# Fitting a Minibinder to a Helical Surface of a Bacterial Response Regulator

A binder for this bacterial DNA-binding response regulator faces a mixed chemical problem. The site, built mostly of helices, sets valines, leucines and alanines beside histidines and charged side chains. Covering nonpolar groups is generally favorable, but covering polar ones costs them their water, so a partner must accommodate both.

Target sequence: MPKLRILIADDHEVVRHGLRVLLESRPGWEVCGEAADGWEAVSKVSDLKPDIVALDIGMPNLNGLDAARQILRRAPHQKILFMTIYESEQVIRAVRETGARGLILKSDAARELMNAVEALQHNSTFFSTRVAQTCFSTSLRGRHRSNGKDVLTRRERQVVQLLAEGKSTKEVALILQLSVKTAETHRSNIMGKLGLHSISEVVLYAVRNNIVQALSPSAPALNLEDQPSDDDEIPTSTAAASGASLAE

Starting minibinder, 94 residues: SKKEDLRELFRMMKPEVRKFIRAFRRAGGDRRAVARVFRRYERTPAVQIFLMLVPALFGDPRNRVFRPDDFDELGVSRRDLRDIYDAMERRYRQ

Every structure and binding outcome described here is computed rather than measured. Each mutant is made from the running best, initially the starting design, and compared with it.

## L6->I/F66->N

Binder L6, in helix 1, only grazes target V21, while binder F66 reaches from a loop to rest on target V21 and L22. Here L6->I/F66->N is examined. Predicted binding is greatly diminished, and the pair is discarded.

The binder shifts. I6 still grazes target V21, but N66 finds no lasting partner, and binder Y92 loses its hydrogen bond to target E112. A small polar amide is probably a poor substitute for a phenyl ring on this nonpolar patch, although the two mutations are not tested separately.

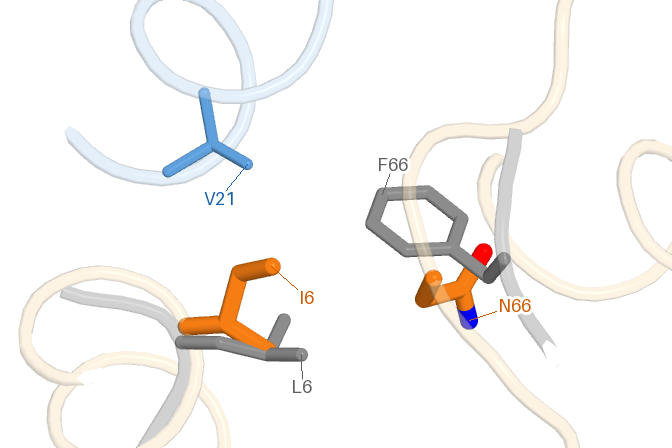
F66->N and L6->I near target V21, with the old binder laid onto the new pose, old side chains in gray, new ones in orange and target residues in blue. Each close-up shows one of several predicted models, with close polar atoms joined by dashes; the text follows the consensus of the predictions, so the two can differ.

## M52->Y/Y92->Q

Binder M52, in helix 3, lies against target M83, K106 and A109. Binder Y92, in helix 5, contacts target D108 and R111 and hydrogen-bonds to E112. Following M52->Y/Y92->Q, the binder is predicted to bind more weakly, so neither mutation is kept.

In a shifted arrangement, Y52 meets target L19, L22, K106, D108, A109 and A110, and hydrogen-bonds to the backbone of L105. Q92 makes no persistent contact. The loss at position 92 may outweigh the new packing, or the rigid ring at 52 may fit less comfortably than flexible methionine.

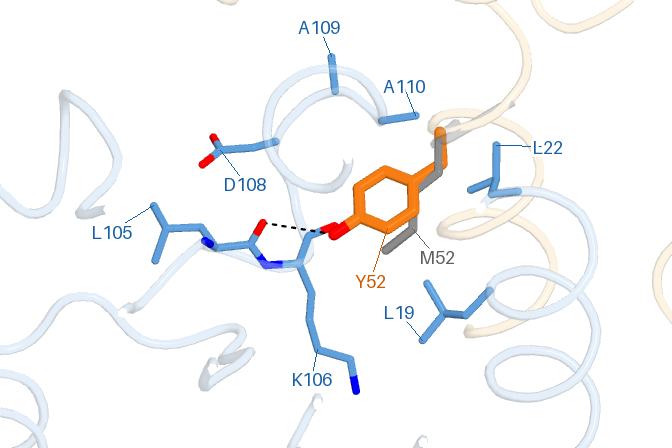
M52->Y among target L19, L22, L105, K106, D108, A109 and A110.

## I49->L/F66->W

Binder I49, in helix 3, sits against target V15 and G18, and binder F66 covers target V21 and L22. The predicted outcome for I49->L/F66->W, compared with the running best, is a large loss. The starting design stays.

The mutant cannot be placed reliably on the target, so its contacts offer no explanation. Both replacements are hydrophobic, which suggests that shape matters at one or both positions: leucine branches differently from isoleucine, and tryptophan is bulkier than phenylalanine.

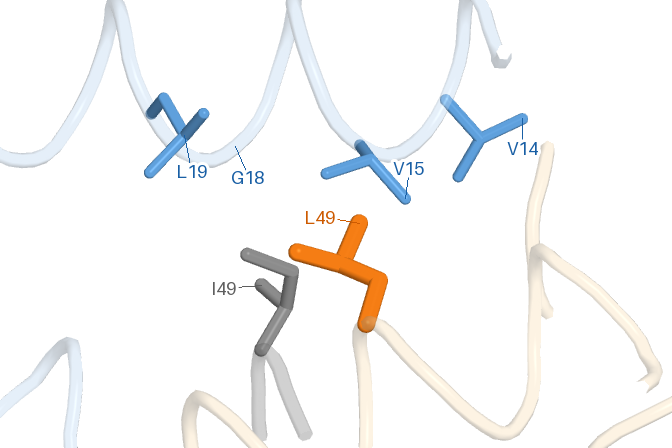
I49->L beside target V14, V15, G18 and L19.

## M12->Y/L51->Y

Binder M12, in helix 1, rests on target E13, V14 and H17, while binder L51, in helix 3, just reaches target A110. Relative to the running best, M12->Y/L51->Y is predicted to be highly detrimental to binding and is dropped.

No dependable bound arrangement emerges. One or both rings may be too large for the space available, but the cause is unresolved.

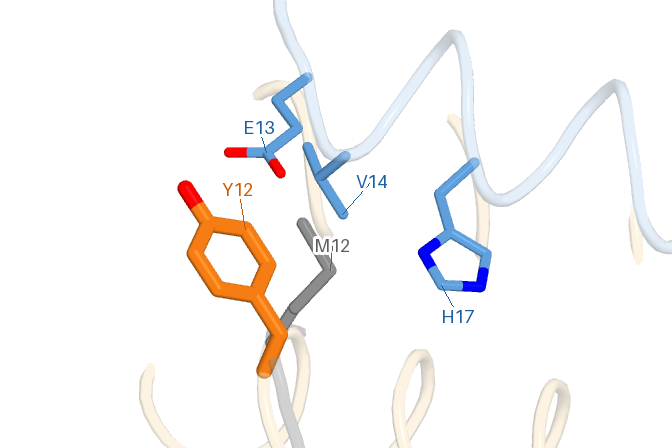
M12->Y near target E13, V14 and H17, with the mutant laid onto the earlier design's pose.

## E16->D

Binder E16, in helix 1, has no consistent contact with the target. Here E16->D is examined. Modelled binding is essentially unaffected, and E16 is retained.

The binder moves, and D16 comes near the like charge of target D230. Any repulsion appears too weak to matter.

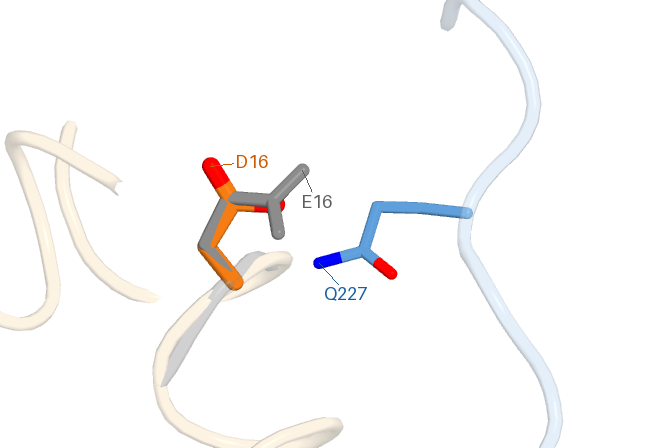
E16->D with target Q227, the old binder laid onto the new pose.

## Q48->S/L51->R

In binder helix 3, Q48 lightly brushes target V15, I85 and K106, and L51 brushes target A110. Following Q48->S/L51->R, the binder is expected to bind more weakly, and the pair is rejected.

S48 skims target K106 and S107, and R51 skims S107. As the binder resettles, it gains contacts with target V14 and L19, but its M52 leaves target A109 and its Y92 loses packing against target D108. Mutations at marginal positions may therefore act by disturbing better-engaged residues.

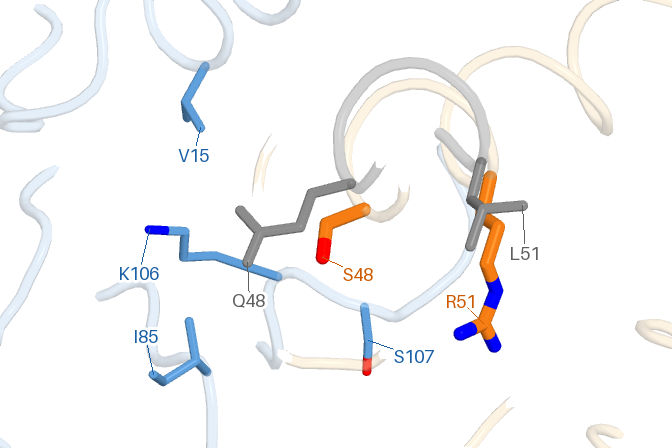
Q48->S/L51->R near target V15, I85, K106 and S107.

## M88->Q

Binder M88, in helix 5, makes only glancing contact with target A110. The computed binding outcome for M88->Q is a gain, and this mutant becomes the running best.

The binder repositions, with Q88 just reaching target A110 and R111. A polar amide may suit this charged edge better than methionine does, though such light contacts do not establish the reason.

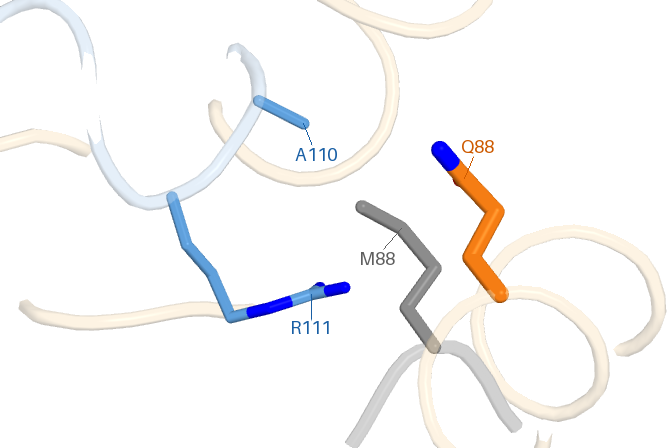
M88->Q beside target A110 and R111.

## Y41->N

Binder Y41, in helix 2, makes no lasting contact with the target. Y41->N is predicted to be roughly neutral for binding and is not adopted.

N41 is equally unengaged, so the ring appears to add little to the interface.

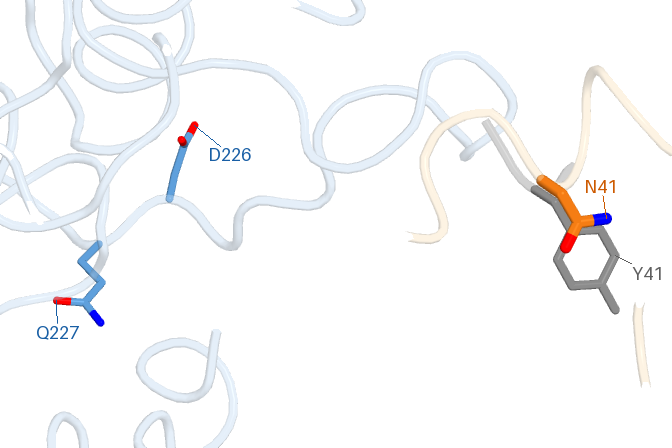
Y41->N with target D226 and Q227.

## R62->Y

Binder R62, in a loop, has no regular partner on the target in this design. Here R62->Y is examined. Predicted binding is about the same, and arginine stays.

Y62 finds no partner either, which probably explains why exchanging a charge for a ring matters little here.

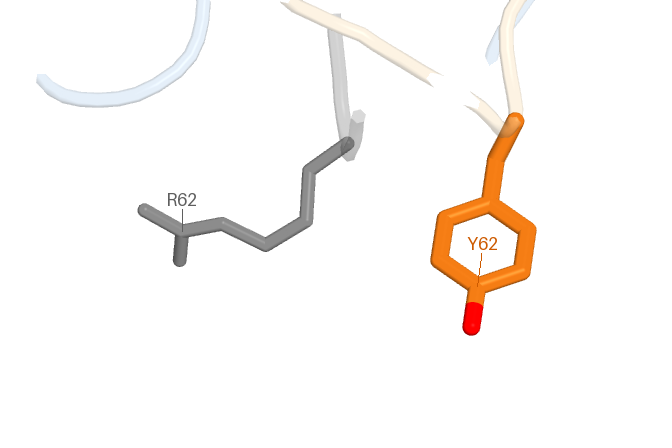
R62->Y, with the old binder laid onto the new pose and no target residue close enough to draw.

## P55->V/V65->Y

Binder P55, in helix 3, lies on target A110, and binder loop residue V65 lies on target S25. Following P55->V/V65->Y, the binder is predicted to bind more strongly. Both mutations join M88->Q in the running best.

V55 contacts target R111 as well as A110, while Y65 remains on target S25. Other residues of binder helix 3 also gain contacts: Q48 with target K106, and both I49 and M52 with target L19. Proline lacks a backbone amide hydrogen and can distort a helix, so valine may let this helix seat more closely. The tyrosine could also contribute, and the credit belongs to the pair.

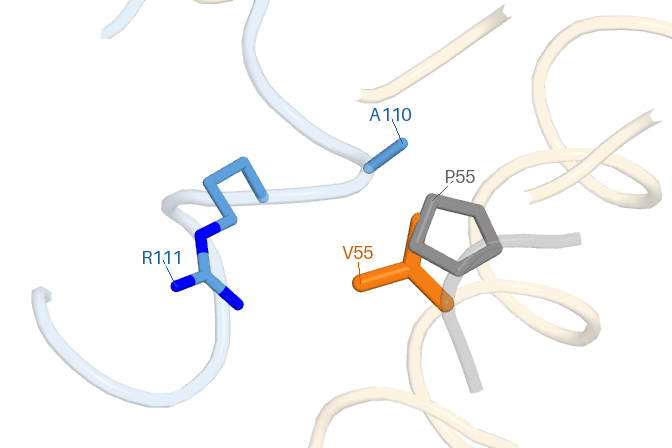
P55->V against target A110 and R111.

## A56->N

Binder A56, in helix 3, scarcely reaches target L22. Against the new running best, the predicted outcome for A56->N is a wash, and alanine is kept.

The binder shifts, and N56 settles against target L22. The cost of putting a polar amide on a leucine may cancel the benefit of closer packing.

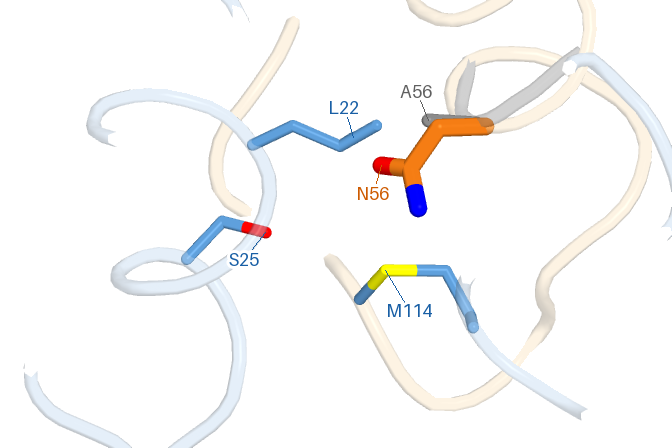
A56->N near target L22, S25 and M114, with the old binder laid onto the new pose.

## I49->R/R62->Y

Binder I49 now covers target V15, G18 and L19. Binder R62 now forms a salt bridge with target E118, while lying near the like charge of target R26. I49->R/R62->Y is expected to be severely detrimental to binding and is discarded.

The mutant has no trustworthy placement on the target. Burying arginine's charge in a nonpolar patch is the likeliest cause. However, the earlier neutral result for R62->Y does not clear that mutation, because R62 had no salt bridge to lose in that design.

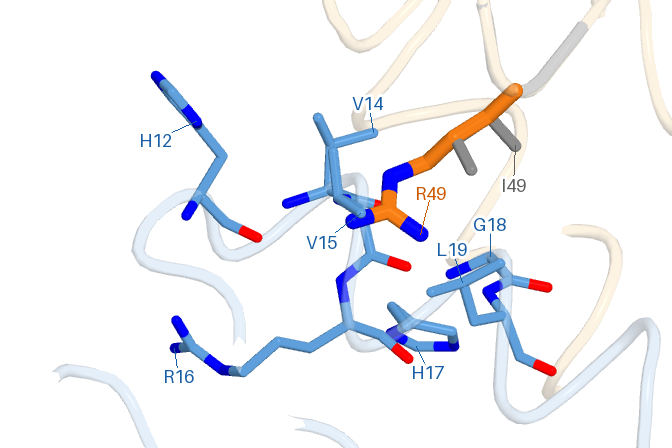
I49->R near target V15, G18, L19 and their neighbors, with the mutant laid onto the earlier design's pose.

## A46->S

Binder A46, in helix 3, grazes target V14. Here A46->S is examined. Computed binding is largely unaffected, and the mutation is not carried forward.

S46 keeps the same light contact, and binder Q88 settles against target A110. This peripheral position seems to tolerate a small hydroxyl group.

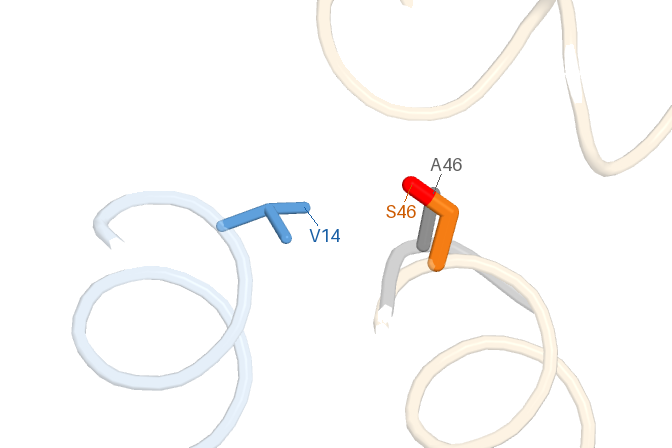
A46->S beside target V14.

## D69->E

Binder D69, in helix 4, has no sustained contact with the target. Following D69->E, the binder is predicted to bind about as strongly as before, so D69 remains.

E69 preserves the charge and likewise stays unengaged, a plausible reason for the result. Elsewhere, binder R93 approaches the like charge of target R111 without apparent cost.

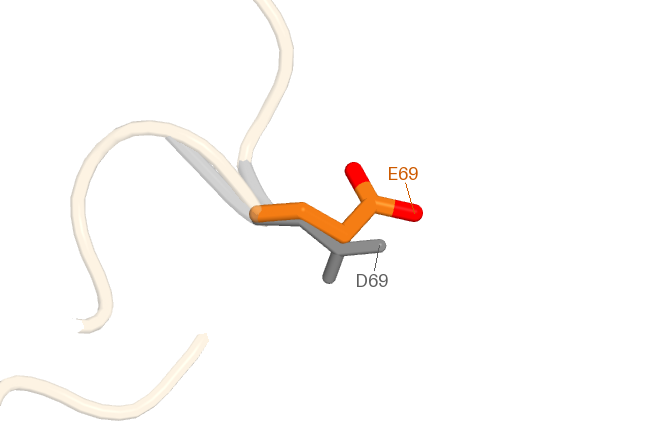
D69->E, with the old binder laid onto the new pose and no target residue near enough to draw.

## E8->D

Binder E8, in helix 1, leans on target H17. Relative to the running best, E8->D is modelled as about neutral for binding and is not adopted.

The shorter D8 only brushes target H17. The loosened contact seems dispensable, perhaps because binder D5, L9 and M12 also engage that histidine.

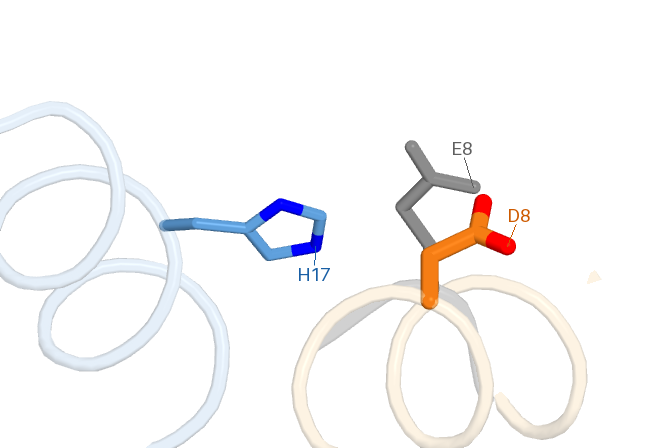
E8->D beside target H17.

## P55->V/V65->Y/M88->Q

The overall best design carries these three mutations. It is predicted to bind far better than the starting design, and its interface is modelled with confidence.

Final sequence: SKKEDLRELFRMMKPEVRKFIRAFRRAGGDRRAVARVFRRYERTPAVQIFLMLVVALFGDPRNRYFRPDDFDELGVSRRDLRDIYDAQERRYRQ

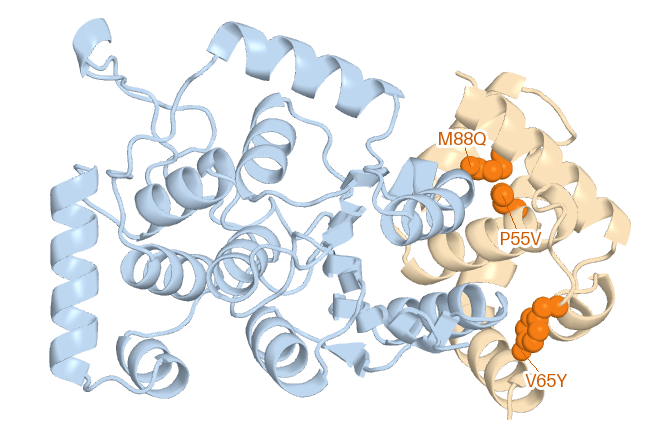
The whole final complex, with the target in pale blue, the binder in pale orange and the side chains that differ from the start as orange spheres.

The predictions favor a nonpolar center with a polar border. At the center, binder I49, M52 and L53 together cover target V15, G18, L19, L22, A109 and A110. Binder F66 adds a ring over target V21 and L22, while binder L9 and M12 supply flexible nonpolar side chains around target H17. Valine at binder position 55 and tyrosine at 65 are favored as a pair.

At the border, binder D5, D60 and E89 form salt bridges with target R20, R26 and R111, respectively, and binder R62 pairs with target E118. Binder Y92 provides both aromatic packing and a hydrogen bond to target E112. Glutamine is favored over methionine at binder position 88, the only predicted gain traced to a single mutation.

The predictions argue against charge at binder position 49, small polar residues at 66 or 92, and bulkier or differently branched side chains at 12, 49, 51, 52 and 66. Each warning comes from a double mutant, so individual blame remains uncertain. Conservative mutations at the periphery change little, and added contacts alone do not ensure a gain. The favored designs preserve the shape of the nonpolar center and meet the charged border with complementary polar groups.